# Fitting a nanobody to the protein component of ribonuclease P

The surface this nanobody covered was a patch of beta strands, bordered by loops and helices, where aromatic and aliphatic side chains lay among polar and charged ones. It belongs to the ribonuclease P protein component of a Flavobacteriales bacterium. All the structures and binding changes described here were predicted by a computational model, and none was measured.

Target sequence: MELNYVFPKSEKLTHQKLFDVLFKTGNRAFQYPVLAIWSYADLQHDVRAQIGFSAPKKHFKKAHDRNRIKRWIRESYRTQSGDLKNTLLQKNKQIVIHFITVKNDNISFDLIQPKIKLLLNEITEQVMNAE

Starting nanobody: QVQLVESGGGLVQAGGSLRLSCAASGLGFSISAMGWFRQAPGKEREFVAAITPKQSTGYADSVKGRFTISRDNSKNTQYLQMNSLKPEDTAVYYCAAYEVGSGNNGGLKVYWGQGTQVTVSS

The predicted pose of the binder on its target:
């Protein structure tokens, strides 16, 4: 997978059955206010990861706020996922990750970006330390 | 139905320590994280610490290095070891648990305990 700052369509997590299995059995990492749920997977595309995002309507009433939060997570992932993708390639592994924001009235890009980096670093360490 | 029961709060001198516990009962397989929030009089509830089933932890900057969260997955119980307590740590501490459901982009449920008072005198 070429490292770039574009978020390709093939990296979007859209398969509903993957969502169901991921949410039941996936590994969790939490850097308030972002929860990441992730798991190894066999992906059809030659990509290292598929990524999903949600900002629950229950916690964020206005659609433009939800869309902005998802965009901030997407951009944070896109610009900071290089080490993860390189590690996955070296280990010949593929993963799915879903990011969920929990309630926080003061969410900003400056809050989200470093939290996504911490989550990605944690996932990368787990992949590096796997057999 | 998930229930969260806190214990371990109390009165302590500055510099002292307390250990909070939060036992969860009725938990489903899908509890994704547990943690602590606190609320001082006249202030908004604020995040303190969280932990996942695989012991991934996160802390608010104001408590890093002083507080340690841990979890016993066999009992669905989390603990908050609070050392080097300061008067500014005085608050009601609430246990929280996050449950992610299937479908609909992973619906999120949050469960709260009743709260336990921590008072740190100078």
């Amino acid at each position: 997978m070429e490292l770039n700052y574009v978020f390709p369509k093939s990296e979007k997590l859209t398969h509903q059955k993957l969502f169901d299995v991921l949410f039941k059995t996936g590994n969790r990492a939490f850097q308030y206010p972002v929860l990441a749920i992730w798991s190894y997977a066999d992906l059809q595309h030659d990509v290292r990861a598929q990524i999903g995002f949600s900002a629950p309507k229950k916690h964020f009433k206005k659609a433009h706020d939800r869309n902005r939060i998802k965009r901030w997570i997407r951009e944070s992932y896109r610009t900071q996922s290089g080490d993860l993708k390189n590690t996955l390639l070296q280990k010949n592994k593929q993963i799915v990750i879903h990011f969920i924001t929990v309630k926080n009235d003061n969410i900003s890009f400056d809050l989200i970006q470093p939290k996504i980096k911490l989550l990605l670093n944690e996932i990368t360490e787990q992949v590096m330390n796997a057999e | 139905q998930v229930q969260l029961v806190e214990s371990g709060g109390g009165l302590v001198q500055a510099g002292g320590s307390l250990r909070l516990s939060c036992a969860a009962s009725g938990l489903g397989f899908s509890i994704s994280a547990m943690g602590w929030f606190r609320q001082a009089p006249g202030k908004e509830r604020e995040f303190v610490a969280a932990i996942t089933p695989k012991q991934s932890t996160g802390y608010a900057d104001s408590v890093k290095g002083r507080f340690t969260i841990s979890r016993d997955n066999s009992k669905n119980t989390q603990y908050l070891q609070m050392n080097s307590l300061k008067p500014e740590d005085t608050a009601v501490y609430y246990c929280a648990a996050y449950e992610v459901g299937s479908g609909n982009n992973g619906g999120l449920k949050v469960y709260w305990g009743q709260g336990t008072q921590v008072t740190v005198s100078s």

Residues are numbered sequentially along each chain, without an antibody numbering scheme. At the start, all three of the nanobody's binding loops (CDR1, CDR2 and CDR3) touched the target, and its framework residues F37 and F47 rested against target Y32.

## Round 1: S32M

After S32M, the binder was predicted to hold on to the target far more loosely than the running best, at this point the starting design. Binder S32, in CDR1, had hydrogen-bonded to target R28 and nestled against both R28 and L35. With methionine, the model could not place the nanobody reliably. The longer side chain, which lacks serine's hydroxyl, may have been too much for the space.

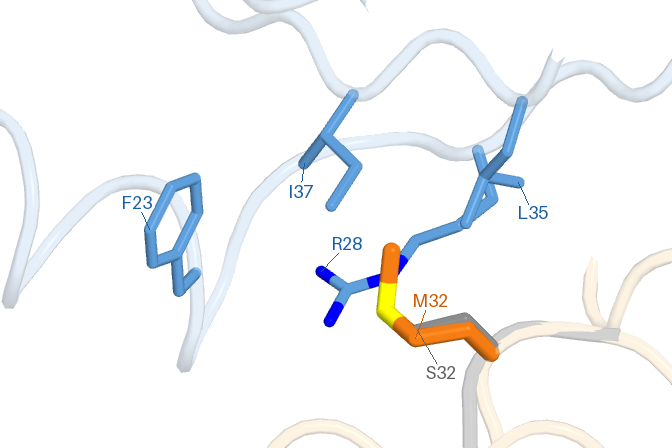
S32M laid onto the earlier pose near target F23, R28, L35 and I37, with the old side chain in gray, the new one in orange and target residues in blue. Each close-up shows one of several predicted models, with close polar atoms joined by dashes; only those that persist from model to model count as bonds in the text.

## Round 2: Y98K

The binder with Y98K was expected to bind much less avidly than the running best. Y98, in CDR3, had lain against target F30 and V102, and the lysine variant gave no trustworthy complex. A flexible, charged side chain was probably a poor replacement for a ring between two hydrophobic partners.

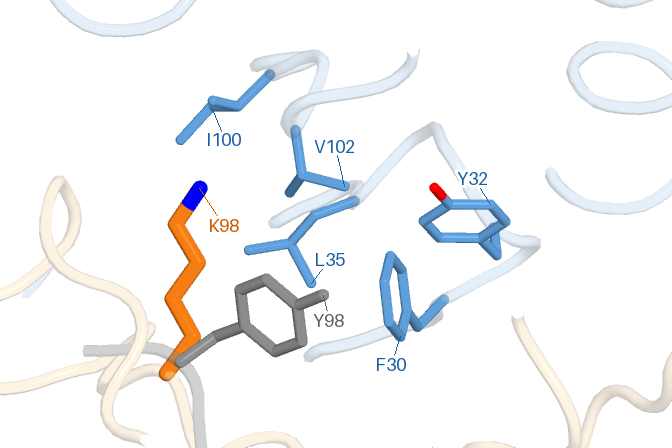
Y98K overlaid on the earlier pose, with target F30, Y32, L35, I100 and V102.

## Round 3: L108F

The L108F substitution severely compromised predicted affinity. The CDR3 leucine had fitted against target I100 and V102, but with phenylalanine no convincing binding arrangement emerged. Both residues are hydrophobic, so size or shape was the likely problem. The starting design remained the running best.

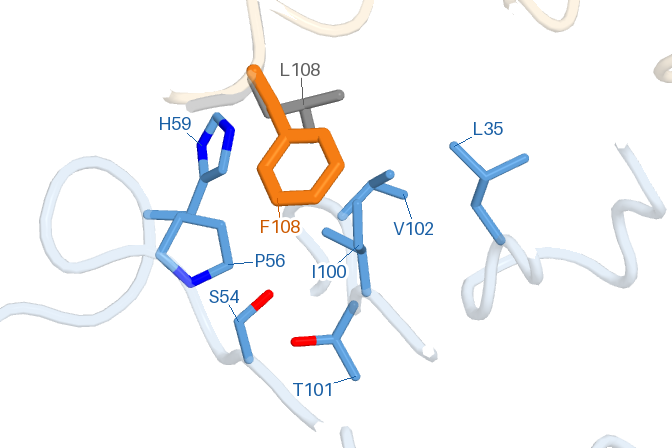
L108F placed on the earlier pose, among target residues including L35, I100 and V102.

## Round 4: G58E

The model's forecast was that G58E strengthened binding. Glycine at this CDR2 position had only grazed target F30 and Q31. Glutamate lay along target Q31, hydrogen-bonded to the backbone of Y32 and formed a salt bridge with K115.

Elsewhere, binder T52 lost its contact with target R28, and binder T57 lost a backbone hydrogen bond to target Q31. Reaching a complementary charge from a nearly idle position apparently outweighed those losses, and G58E was carried forward.

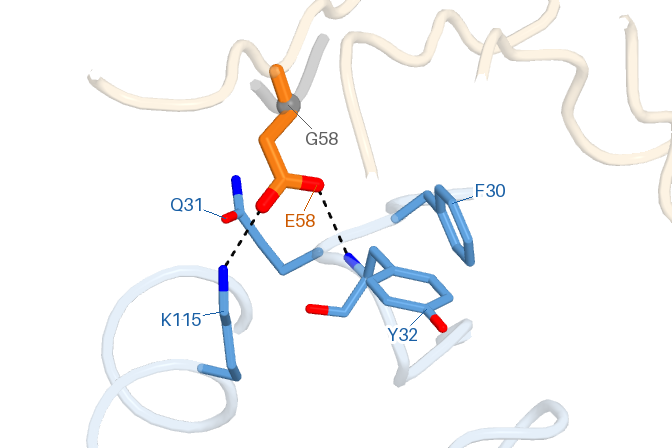
G58E beside target F30, Q31, Y32 and K115.

## Round 5: Y98F

Carrying Y98F, the binder formed a modelled interaction weaker than that of the running best, now the G58E design. Phenylalanine kept the contacts with target F30 and V102 and added Y32. Binder L108 also gained a contact with target L35 and a backbone hydrogen bond to H59, while binder V110 reached target V102. These gains do not explain why removing the hydroxyl hurt. Tyrosine stayed.

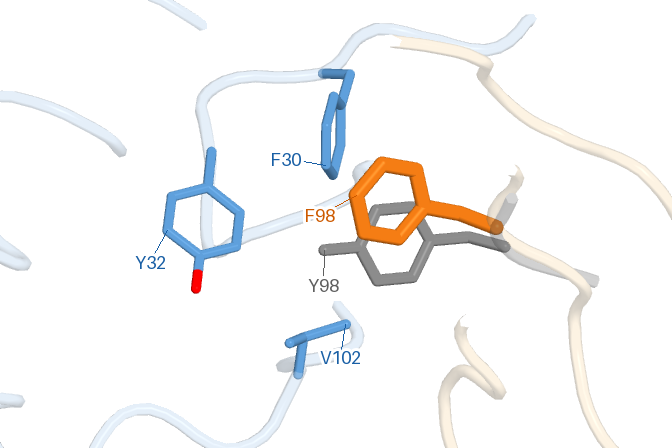
Y98F with target F30, Y32 and V102.

## Round 6: Y98L

In the Y98L variant, predicted recognition of the target was far poorer than in the running best. Leucine is hydrophobic, like the target's F30 and V102 that tyrosine had touched, yet the model found no dependable pose. Taken with the lysine and phenylalanine results, this suggested that the site needed the broad, flat face of an aromatic ring.

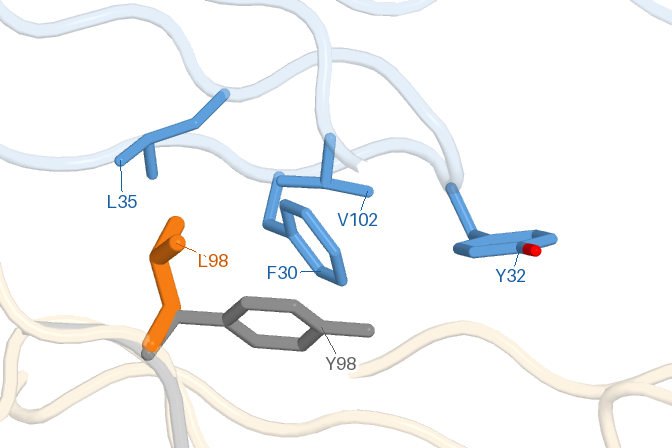
Y98L superimposed on the earlier pose, near target F30, Y32, L35 and V102.

## Round 7: S32D

After S32D, the binder's computed grip on the target was looser than that of the running best. Aspartate stayed against target R28 and replaced serine's hydrogen bond with a salt bridge, but the contact with target L35 disappeared. A charged group pays to shed its water, and the new pairing may not have covered that cost.

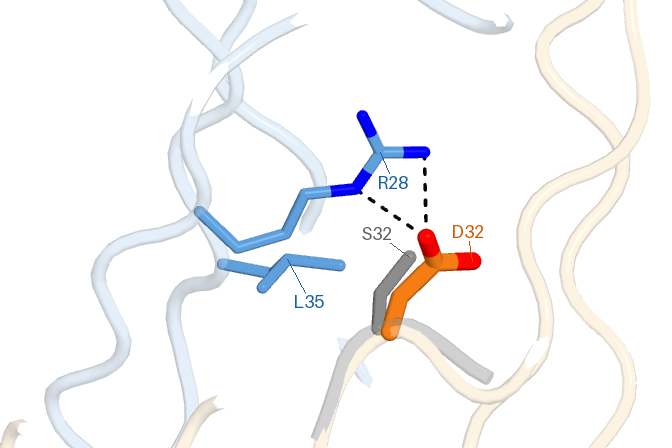
S32D next to target R28 and L35.

## Round 8: P53G

The binder with P53G was expected to bind less avidly than the running best. This CDR2 proline had only brushed target R28, and glycine made no consistent contact. So little contact was at stake that the cause may have been indirect: proline restrains a backbone, whereas glycine could have loosened the loop.

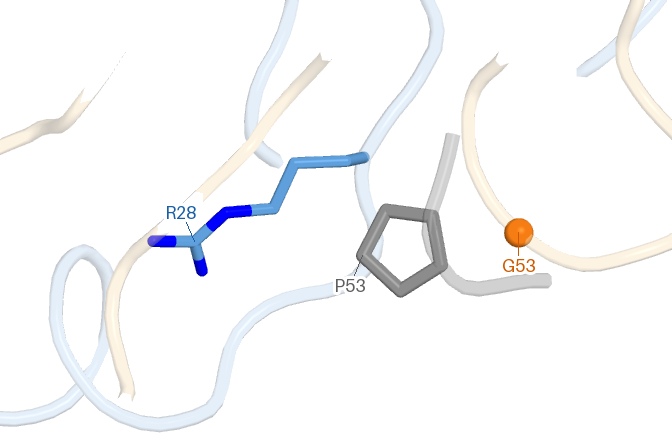
P53G near target R28.

## Round 9: E58I

The E58I substitution sharply reduced predicted affinity. Binder E58 had engaged target Q31, the backbone of Y32 and the charge of K115, and without it the model could not settle on a complex. Isoleucine's side chain can form neither a hydrogen bond nor a salt bridge, which supported the idea that glutamate's polar chemistry mattered beyond simply filling space.

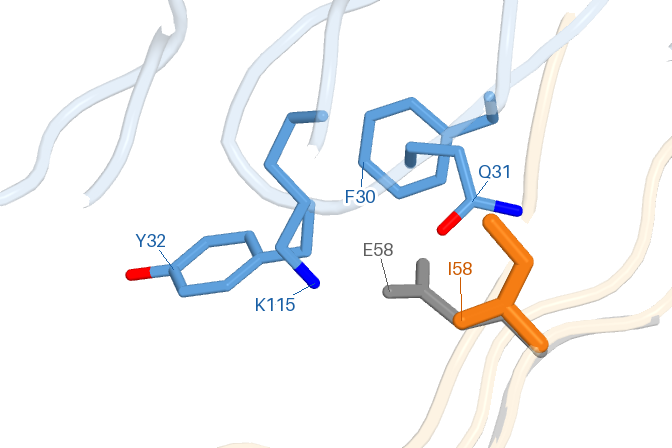
E58I laid onto the earlier pose, with target F30, Q31, Y32 and K115.

## Round 10: S32N

The prediction for S32N was greatly weakened binding. Where serine had met target R28 and L35, asparagine left no reliable pose to inspect. Asparagine can form hydrogen bonds too, so polarity alone seemed insufficient. Like methionine and aspartate, it is larger than serine, which pointed to limited room.

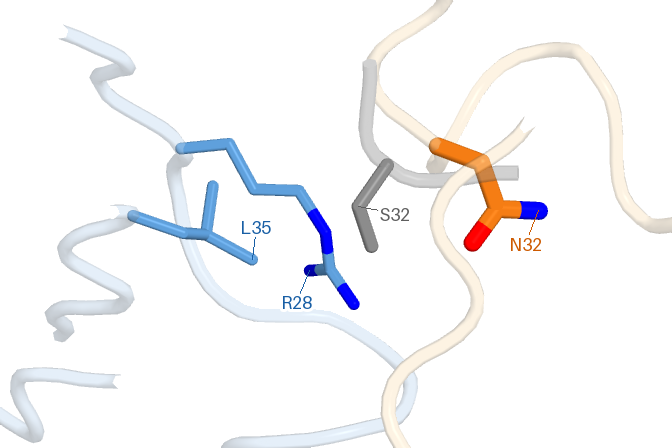
S32N alongside target R28 and L35.

## Round 11: V100P

Carrying V100P, the binder made a far weaker predicted interaction than the running best did. The CDR3 valine had covered a hydrophobic cluster of target F23, I37 and I100. Proline kept only F23, and the nanobody shifted on the target. Its ring may have bent the loop away from the rest of the cluster. The G58E design remained the running best.

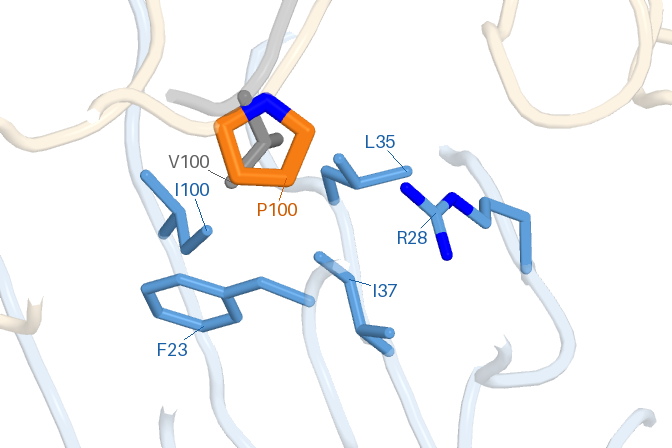
V100P with target F23, R28, L35, I37 and I100.

## Round 12: A33V

In the A33V variant, modelled recognition of the target improved over the running best. Alanine at this CDR1 position had touched target F30, and valine reached both F30 and R28. Its neighbours changed roles too: binder I31 gained a backbone hydrogen bond to target R28, while binder S32 lost its hydrogen bond and its contacts with target R28 and L35.

The extra methyl groups plausibly gave a closer fit, helped by this new hold on the arginine. A33V joined G58E in the running best.

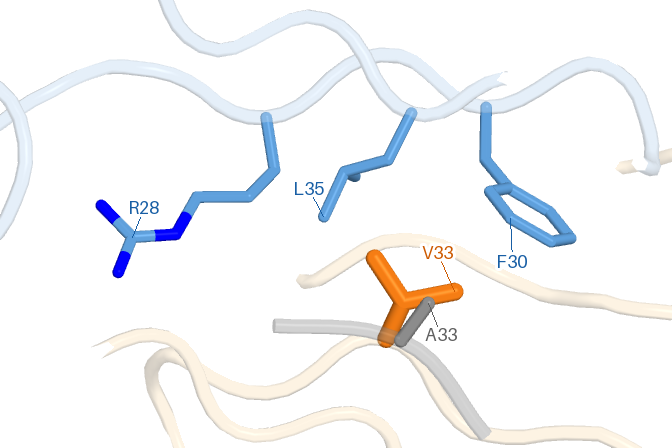
A33V beside target R28, F30 and L35.

## Round 13: S102N

After S102N, the binder was predicted to hold on about as tightly as the running best. The CDR3 serine had skimmed target D20 and F23, and asparagine skimmed only D20. The position seemed too peripheral for this exchange to matter, and serine was retained.

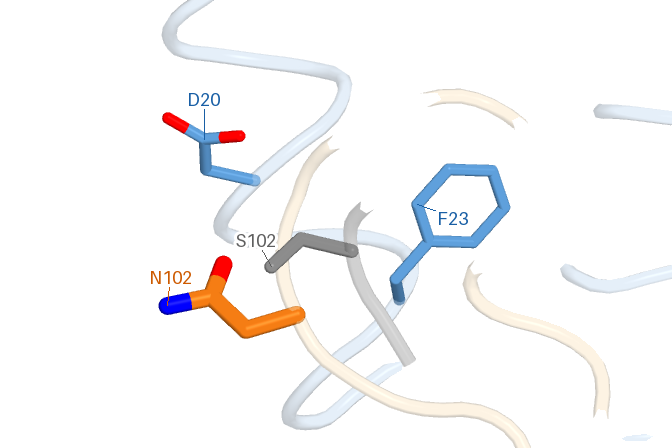
S102N near target D20 and F23.

## Round 14: Y98F

The binder with Y98F, this time on top of A33V/G58E, was expected to bind about as avidly as the running best. Phenylalanine preserved the contacts with target F30 and V102, although binder T52 lost touch with target A29. The same substitution had been unfavorable in round 5, so the hydroxyl's value may depend on the surrounding design. It was not carried forward.

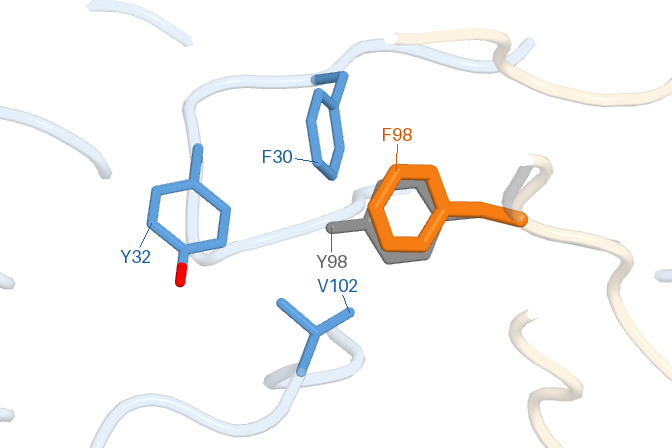
Y98F among target F30, Y32 and V102.

## Round 15: S32D

The S32D substitution, now next to V33, badly compromised computed affinity. Binder S32 no longer had a steady contact, and aspartate pressed against target R28 and formed a salt bridge with it. Binder T52 also moved its contact from target A29 to R28.

However, binder I31 lost its backbone hydrogen bond to R28, and binder V33 lost its contact with that arginine. Aspartate appeared to disrupt the arrangement that came with A33V, which could explain the heavier penalty than in round 7.

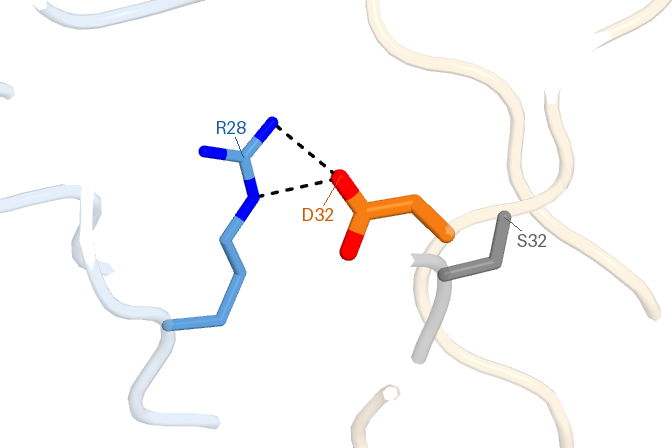
S32D with target R28.

## The final design

The best design overall was A33V/G58E, which had a confidently modelled interface and was predicted to bind better than the starting nanobody.

Final sequence: QVQLVESGGGLVQAGGSLRLSCAASGLGFSISVMGWFRQAPGKEREFVAAITPKQSTEYADSVKGRFTISRDNSKNTQYLQMNSLKPEDTAVYYCAAYEVGSGNNGGLKVYWGQGTQVTVSS

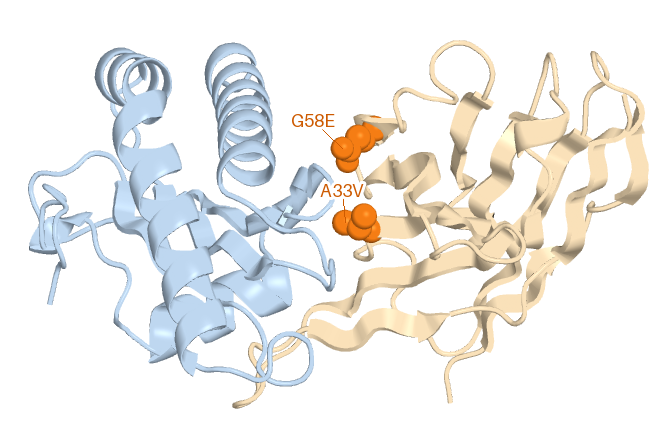
The whole final complex, with the target in pale blue, the binder in pale orange and the A33V/G58E side chains as orange spheres.

## What this target wants from a binder

The predictions favored closely fitted hydrophobic contacts on the target's strands. Binder position 98 needed an aromatic ring against target F30 and V102, with tyrosine the safer choice. Valine suited position 33 against target R28 and F30, valine suited position 100 against F23 and I37, and leucine suited position 108 against I100 and V102. Framework F37 and F47 still met target Y32, though neither was varied.

Among the polar contacts, the predictions favored glutamate at binder position 58, where it reached target K115 and the backbone of Y32. Hydrogen bonds from binder K54 to target N27 and from binder S56 to target E122 were present in both the starting and final designs, but went untested.

The predictions argued against enlarging binder S32, even to gain a salt bridge with target R28. They also disfavored lysine or leucine at 98, phenylalanine at 108, isoleucine at 58, and the backbone changes of glycine at 53 or proline at 100. On this surface, an added contact had to be judged together with whatever it displaced.